# Fitting a minibinder to an aromatic site with charged margins

The target, a putative bacterial 3-methyladenine DNA glycosylase, poses a problem of mixed chemistry. Its site combines tyrosines and aliphatic side chains with arginines and glycine-containing loops, so a binder has to cover nonpolar surface while compensating the polar groups it takes out of water. All structures and binding outcomes described here are computational predictions, and none comes from an experiment.

Target sequence: MRKLLRPFYERDTVLVAKELLGKYLVHHDGLEEKIGRIVEVEAYLGQHDLACHSSKGLTKRTKVMFGPAGYAYVYLIYGMYYCMNVVTEKEGIGSAVLIRALEPIKNIQDRTQGPGLLSKAMRIDSKLNHRDLLSNDFYIAEPNSPTDFTIIEKPRIGVHYAKEWANELLRFYIKDNPYISKT

Starting minibinder, 64 residues: MRRRRGGESPAERRRVRREFERLVRERKRRGIPPDEPVDELMDMFDTEELRDIVDFNLKKLRRQ

Structure prediction before any mutation:
């Protein structure tokens, strides 16, 4: 498999989101290498997107979103579960892709059908916040033999508070994959 | 592949949702805004995991 480099992430967020489908998320946690195939994602388009964390401006939490593309943005929800995001586009935009579900590929024994579940299964926590995805132990890669699939486009989940942005088709997943969190 | 575990009955899901909404109200009363919307979490987690989140956070609030 081939590690994705900075130019891949430095593109339009919707394009990056769709192209992340079928790629491998890789994390060597110090004990073993864990690999999941990305099968569901959501695009968050930056400050004008009311569902995006960066719409609240530059904060300690959102600082990584405004940095260079290809960095991980990892945040904790209700003290128990982490969500994994990939920063996209040029520095200053504040856009990212949320990884919502994985298909297990290597050394994954826990459930992966949801953003908090996959983070737990992959051993992703706050130590990986602001990590460069060009790292040797935490990165995304193209598989050697990628498969063809159909992409389904849907509204993002749980963003009704974002007014008209809630209707945008910014959730993408691999059609008929059994590891999708929600169809 | 893996199915949702026990506790997925509509009645149980409605009960845990109400418990989660109570947690959100208590956090708001104490000036703690919710991190993520309840609807998103109901779609991400099964009933057992949602109960764990609620119990963990209620216990945390009692320590304040």
């Amino acid at each position: 498999m081939r590690k994705l480099l900075r130019p891949f992430y430095e593109r339009d967020t919707v394009l990056v989101a769709k192209e992340l489908l079928g790629k491998y998320l890789v994390h060597h946690d110090g004990l073993e290498e864990k690999i999941g195939r990305i099968v569901e994602v959501e695009a968050y388009l930056g400050q004008h997107d009311l569902a995006c964390h960066s719409s609240k401006g530059l904060t300690k939490r959102t600082k990584v979103m405004f940095g260079p593309a290809g960095y991980a943005y990892v945040y904790l929800i209700y003290g128990m579960y982490y969500c994994m995001n990939v920063v996209t586009e040029k520095e200053g935009i504040g856009s990212a892709v949320l990884i919502r579900a994985l298909e297990p590929i290597k050394n994954i024994q826990d459930r992966t059908q949801g953003p908090g579940l996959l983070s737990k299964a992959m051993r992703i926590d706050s130590k990986l916040n602001h990590r460069d995805l060009l790292s040797n132990d935490f990165y995304i890669a193209e598989p050697n033999s990628p498969t063809d699939f159909t992409i389904i486009e849907k509204p993002r989940i749980g963003v009704h508070y974002a007014k008209e942005w809630a209707n945008e088709l910014l959730r993408f997943y691999i059609k008929d994959n059994p590891y999708i969190s929600k169809t | 592949m893996r199915r949702r575990r026990g506790g997925e009955s509509p009645a149980e899901r409605r009960r845990v949702r109400r418990e989660f909404e109570r947690l959100v109200r208590e956090r708001k009363r104490r000036g703690i805004p919710p991190d993520e919307p309840v609807d998103e979490l109901m779609d991400m987690f099964d009933t057992e995991e949602l109960r764990d989140i609620v119990d963990f956070n209620l216990k945390k609030l009692r320590r304040q």

At the start, the binder's three helices and their connecting loops gather around the target segment from Ile77 to Tyr81, and binder Glu36 forms a salt bridge with target Arg61. Each round modifies the best design so far and is compared with it.

## Round 1: R2E

R2E is predicted to be tolerated, with no clear gain, and is not kept. Neither arginine nor glutamate makes lasting contact with the target from this position in the binder's N-terminal loop, which probably explains why the charge reversal matters little.

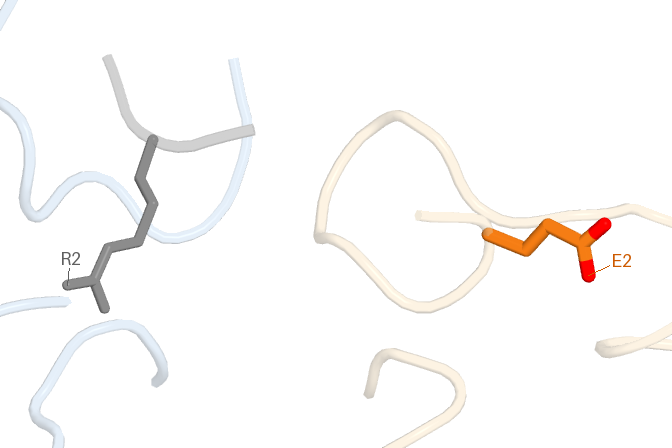
R2E, with the old binder laid onto the new pose, the old side chain gray and the new orange; target residues, blue in close-ups, are too distant to appear. Only one of the repeated predictions is pictured each time, with dashes for its possible hydrogen bonds; the text counts only contacts that most of the models share.

## Round 2: F45S

F45S is predicted to impair binding and is dropped. Binder Phe45, in the loop between helices 2 and 3, rests against target Ile77 and Tyr81. The variant cannot be placed reliably, but a small polar serine presumably leaves this hydrophobic patch uncovered.

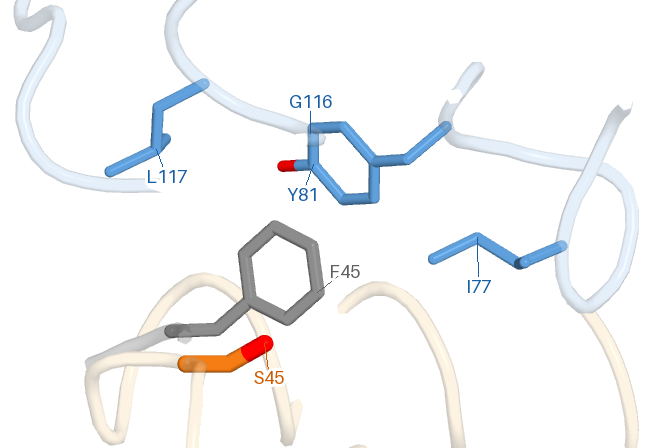
F45S, laid onto the earlier pose, with target Ile77, Tyr81, Gly116 and Leu117.

## Round 3: E36L+F56R

E36L+F56R scores below the best design so far. Binder Glu36, in a loop, originally pairs with target Arg61, while Phe56 in helix 3 covers target Gly79 and Met80. Losing either the salt bridge or the aromatic cover could be responsible, but the new pose is uncertain and the effects cannot be separated.

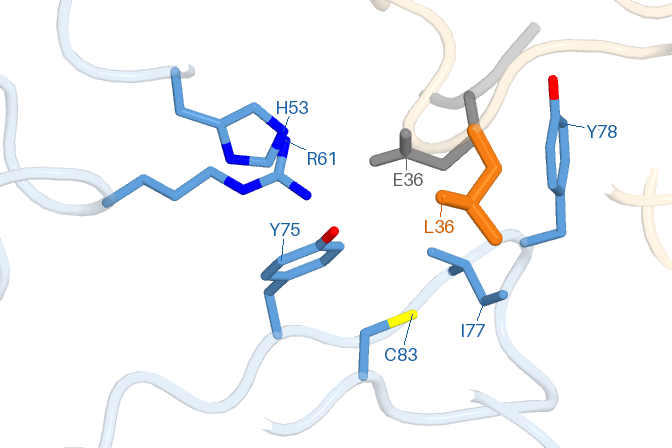
E36L among target His53, Arg61, Ile77 and Tyr78.

## Round 4: F45E+D52W

With F45E+D52W, the design is expected to be a weaker binder. A carboxylate replaces the ring lying against target Ile77 and Tyr81, and a bulky indole replaces the helix 3 aspartate beside target Met80. No dependable pose emerges. Loss of the ring would fit round 2, although tryptophan may contribute.

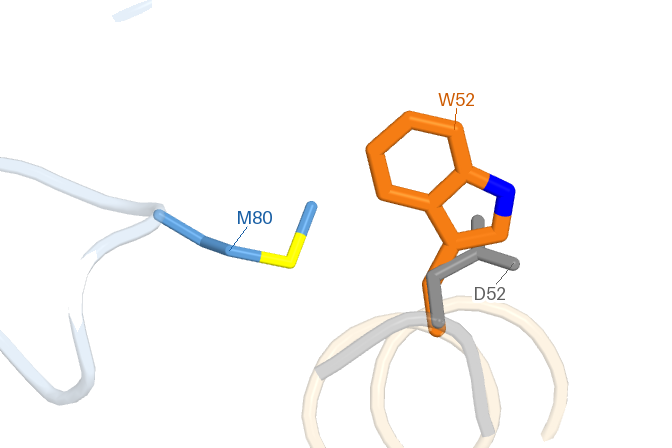
D52W, laid onto the earlier pose, beside target Met80.

## Round 5: N57T

N57T is predicted to be damaging. Binder Asn57 in helix 3 touches target Tyr78 and hydrogen-bonds to its backbone. The shorter, branched threonine may be unable to reach that backbone, though the variant's placement is too uncertain to confirm this.

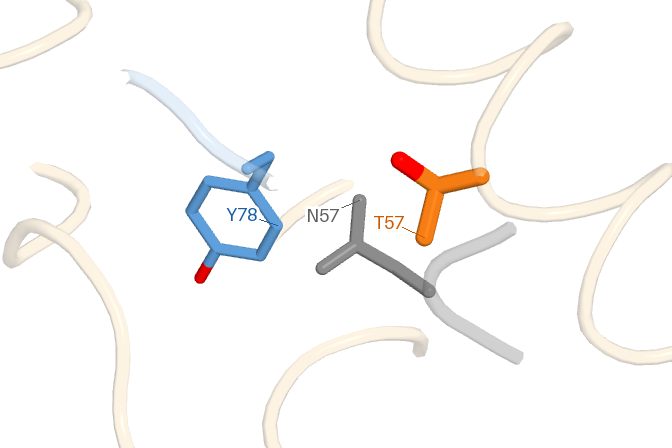
N57T beside target Tyr78.

## Round 6: M1Y+R4E

M1Y+R4E scores about level with the starting design, which remains the best so far. Both positions lie in the binder's N-terminal loop and have no persistent target partner before or after substitution. As in round 1, the tip of the chain appears to contribute little.

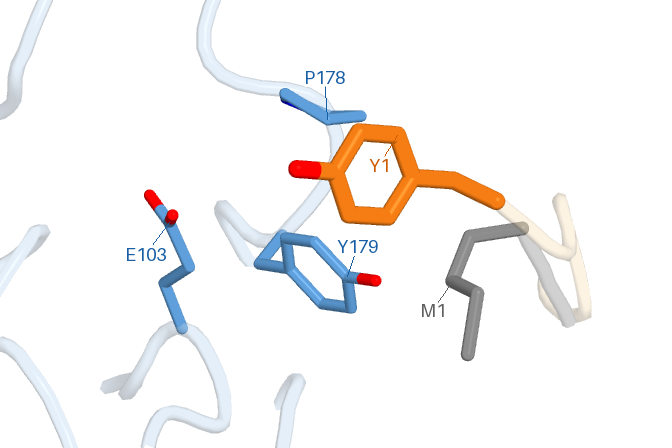
M1Y with target Glu103, Pro178 and Tyr179.

## Round 7: D43G+E49Q

D43G+E49Q is predicted to improve binding greatly, and both substitutions are carried forward. Binder Asp43 in helix 2 only grazes target Ile157, whereas Gly43 hydrogen-bonds through its backbone to target Arg100. In helix 3, Glu49 has marginal contact with target Tyr81, Arg111 and Leu117, while Gln49 settles against Tyr81 and Leu117.

The pose also shifts, adding a backbone hydrogen bond between binder Glu40 and target Gly158 and bringing binder Met44 against target Cys83. Glycine may allow a closer approach, and a neutral amide is easier to bury than a carboxylate, but neither substitution can be credited alone.

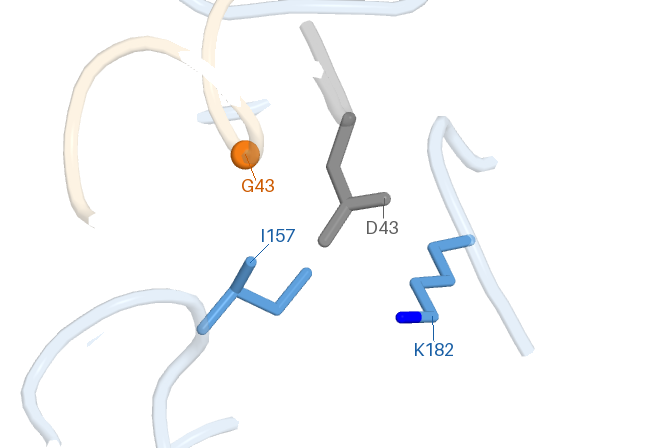
D43G near target Ile157 and Lys182.

## Round 8: D46E+Q49L

D46E+Q49L gives a poorer predicted binder and is discarded. Binder loop residue 46 keeps its salt bridge to target Arg111, and Leu49 meets target Tyr81 and Leu117 as glutamine does. Binder Glu48 even gains a salt bridge to the same arginine, so the contacts do not explain the decline.

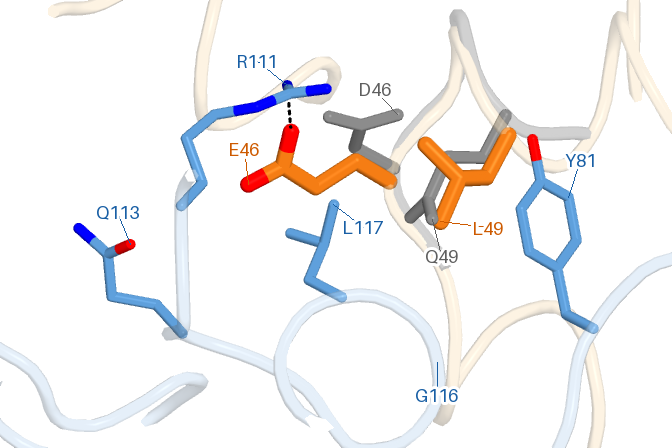
D46E+Q49L with target Tyr81, Arg111, Gly116 and Leu117.

## Round 9: L41E+N57W

L41E+N57W is predicted to impair binding. Binder Leu41 in helix 2 lies against target Ile77 and Tyr78, whereas glutamate merely brushes target Gly158. Binder Trp57 retains the hydrogen bond to the Tyr78 backbone but loses asparagine's packing. Binder Val24 and Phe45 gain contact with that tyrosine, while Asp35 and Glu36 lose interactions with it. Removing leucine's nonpolar surface is a plausible cause, though it is not tested alone.

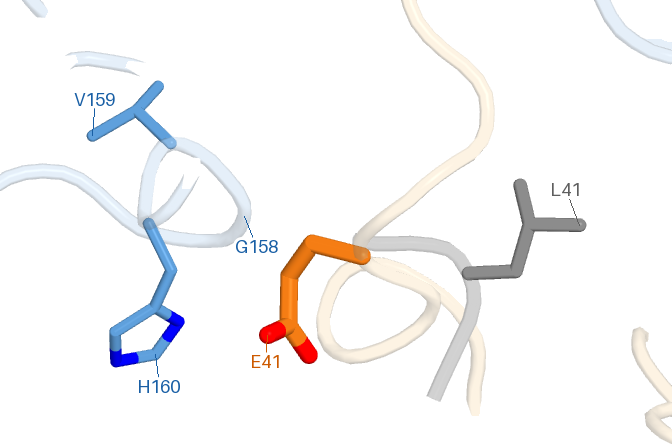
L41E, with the old binder laid onto the new pose, near target Gly158, Val159 and His160.

## Round 10: F45Y+D52Q

F45Y+D52Q scores below the best design so far. Binder Tyr45 keeps phenylalanine's contacts with target Tyr81 and Gly116 but loses Ile77. Binder Gln52 stays against target Met80 and adds a hydrogen bond to Tyr81. The hydroxyl at position 45 may suit its nonpolar surroundings poorly, although glutamine could share responsibility.

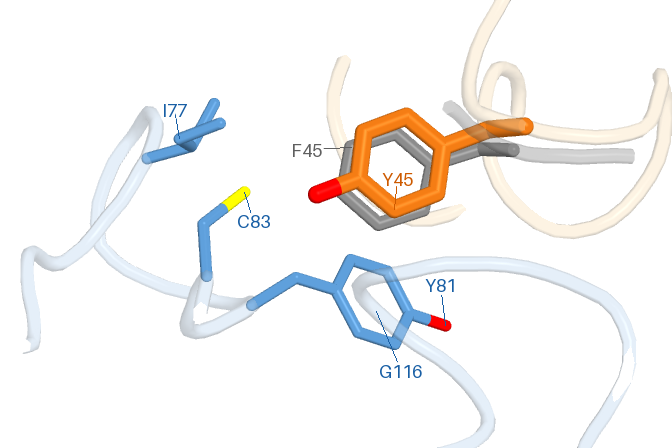
F45Y among target Ile77, Tyr81, Cys83 and Gly116.

## Round 11: F20E

F20E is predicted to be severely damaging. Binder Phe20 reaches from helix 1 to target Tyr78, and the variant has no reliable pose. Glutamate probably both removes aromatic packing and introduces a charge that is costly to bury beside the tyrosine.

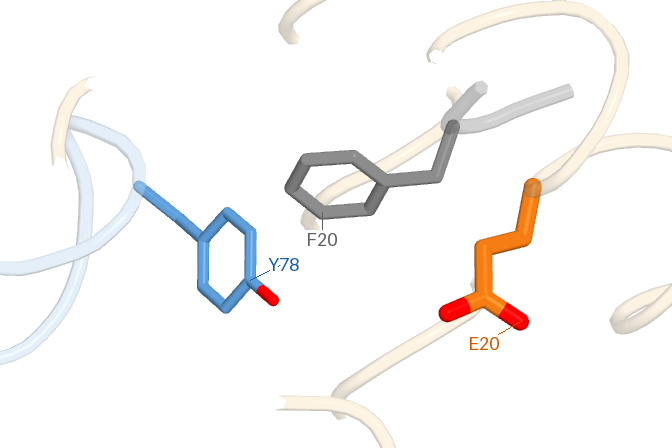
F20E beside target Tyr78.

## Round 12: L41R+Q49R

The L41R+Q49R variant is expected to be a much weaker binder. Binder Leu41 ordinarily meets target Ile77 and Tyr78, and Gln49 meets target Tyr81 and Leu117. The variant's placement is unresolved, but long cationic side chains plausibly suit neither these surfaces nor a site already bearing arginines and lysine.

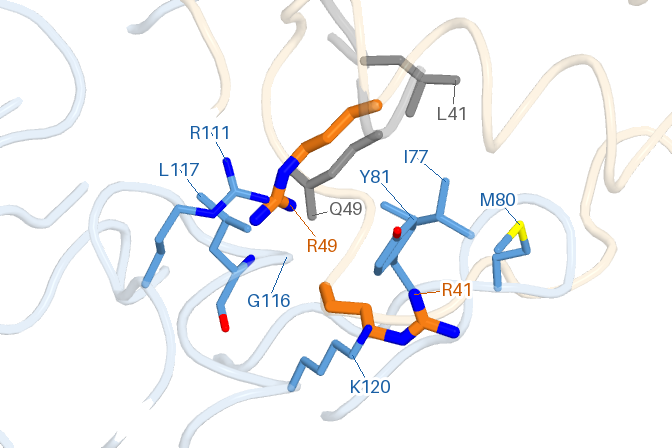
L41R+Q49R, laid onto the earlier pose, with target Ile77, Tyr81, Arg111, Leu117 and Lys120.

## Round 13: E40H

E40H is predicted to be highly advantageous and joins the best design so far. In helix 2, binder His40 preserves glutamate's backbone hydrogen bond to target Gly158 and its hydrogen bond to Tyr161. It also hydrogen-bonds to target Tyr44 and lies against both tyrosines. Imidazole likely suits this spot because it combines a flat ring with polar nitrogens.

Elsewhere, binder Asp35, Glu36 and Met44 gain contacts with target Arg61, His53 and Tyr75, respectively. Binder Glu36 loses its backbone hydrogen bond to target Tyr78, and Asp52 leaves target Met80.

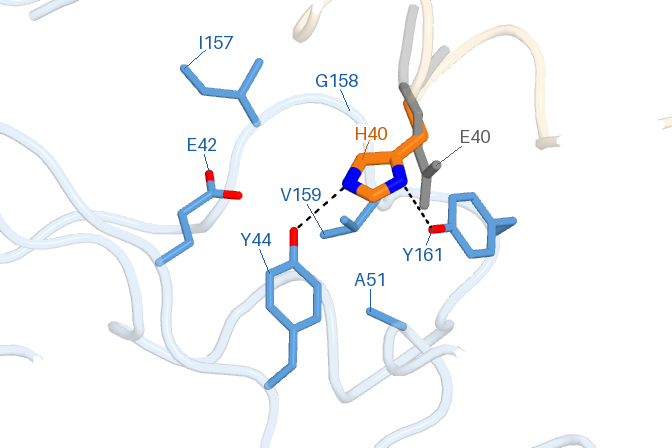
E40H with target Tyr44, Gly158 and Tyr161.

## Round 14: R27D+D52N

R27D+D52N is predicted to be tolerated, with little change, and is not adopted. In helix 1, binder Asp27 retains only a trace of arginine's contact with target Tyr78. Binder Asn52 keeps aspartate's interactions with target Tyr81 and also reaches Met80. Other contacts lapse, including the salt bridge from binder Asp35 to target Arg61. These changes may be minor or may offset one another.

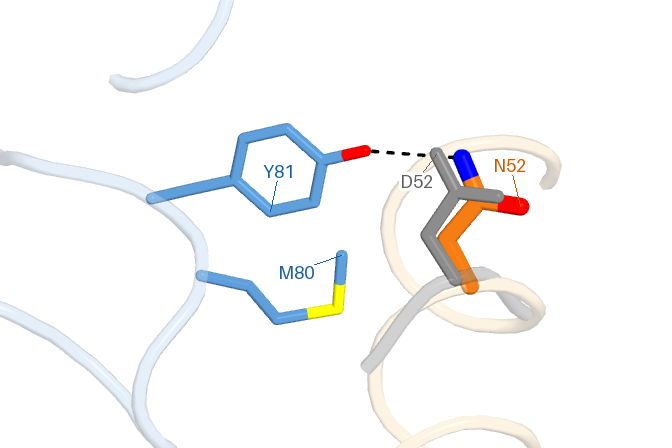
D52N beside target Met80 and Tyr81.

## Round 15: G43E

G43E scores far below the best design so far. Binder Glu43 gains contact with target Ile157 and Gly158 and a salt bridge to Lys182, but glycine's backbone hydrogen bond to target Arg100 disappears. Binder His40 also loses its hold on target Tyr44, and Asp39 leaves target Gly158. An acidic side chain here may keep helix 2 from seating closely, which would also fit round 7.

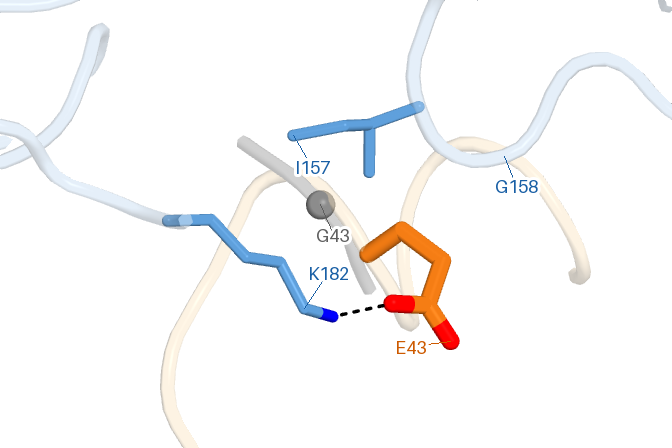
G43E with target Ile157, Gly158 and Lys182.

## Round 16: E36K

E36K yields a poorer predicted binder. Binder Lys36 still hydrogen-bonds to target His53 and touches Ile77, and it adds contact with Tyr75, but the salt bridge to target Arg61 is gone. Binder Asp35 also loses its backbone hydrogen bond to that arginine. The loss of charge complementarity is the likely cause.

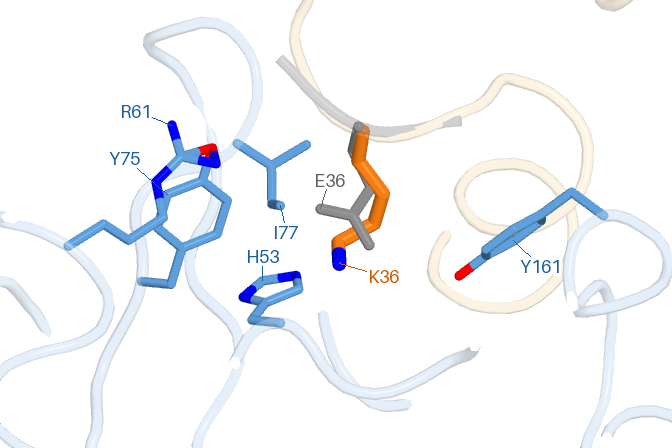
E36K among target His53, Arg61, Tyr75 and Ile77.

## Round 17: M44L

With M44L, the design is expected to be a stronger binder, and the substitution is kept. In helix 2, binder Leu44 maintains methionine's contacts with target Cys83 and Pro115 and its backbone hydrogen bond to Gly116, but no longer reaches Tyr75. Binder His40 and Asp35 also shed some interactions, so the contacts do not account for the gain. One possibility is that the less flexible leucine costs less to hold in place.

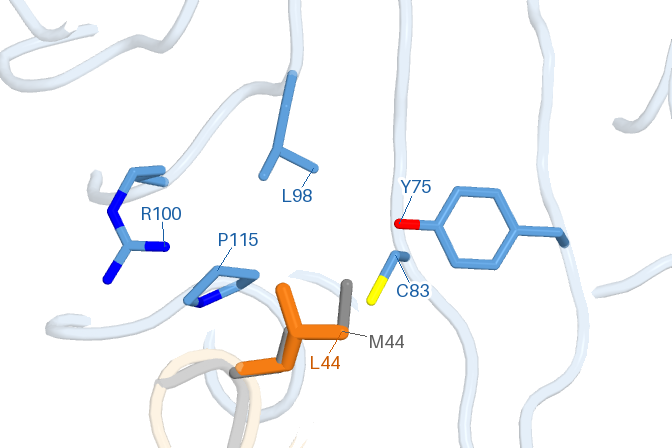
M44L among target Tyr75, Cys83, Leu98, Arg100 and Pro115.

## Round 18: E36L

E36L is predicted to impair binding and is not retained. Binder Leu36 still rests against target His53 and Ile77, but cannot form glutamate's hydrogen bond to His53 or its salt bridge to Arg61. Binder His40 also exchanges a hydrogen bond to target Tyr44 for one to Tyr161. Together with round 16, this suggests that packing cannot replace the carboxylate at position 36.

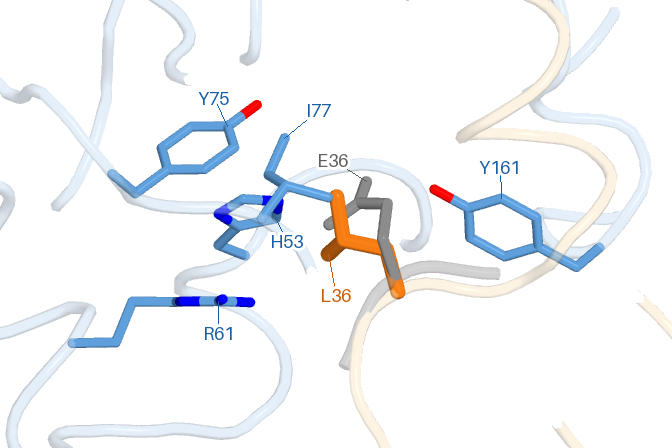
E36L among target His53, Arg61, Tyr75 and Ile77.

## The resulting design and what the predictions favor

The best design overall is that of round 17, which carries E40H+D43G+M44L+E49Q. It is a far better predicted binder than the starting design, and its interface is modelled with confidence.

Final sequence: MRRRRGGESPAERRRVRREFERLVRERKRRGIPPDEPVDHLMGLFDTEQLRDIVDFNLKKLRRQ

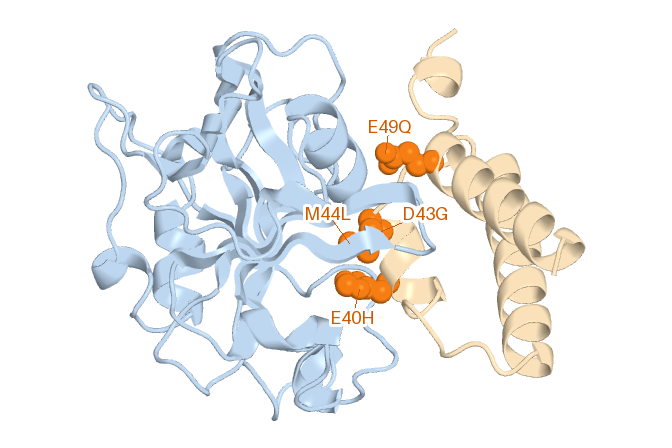
The whole final complex, with the target pale blue, the binder pale orange and the side chains that differ from the start as orange spheres.

The predictions favor nonpolar cover for the target segment from Ile77 to Tyr81, supplied by binder Phe20, Leu41, Phe45, Ile53 and Phe56, with the amide of Asn57 satisfying the target backbone. Single substitutions support Phe20, Phe45 and Asn57. The evidence for Leu41 and Phe56 comes from paired substitutions, and that for Ile53 from contacts alone.

Along binder helix 2, they favor histidine at position 40, by target Tyr44 and Tyr161; glycine at 43, by target Arg100; and leucine at 44, against target Cys83 and Pro115. Glutamate is preferred at binder position 36, facing target Arg61. Neutral Gln49 appears to suit target Tyr81 and Leu117, although its contribution is never isolated, and binder Asp46 and Glu48 pair with target Arg111.

The predictions argue against putting charged or small polar residues into the hydrophobic cover, removing the carboxylate at binder position 36, or placing one at 43. They favor close nonpolar packing and satisfied backbone groups, and an added salt bridge does not by itself make a better predicted binder.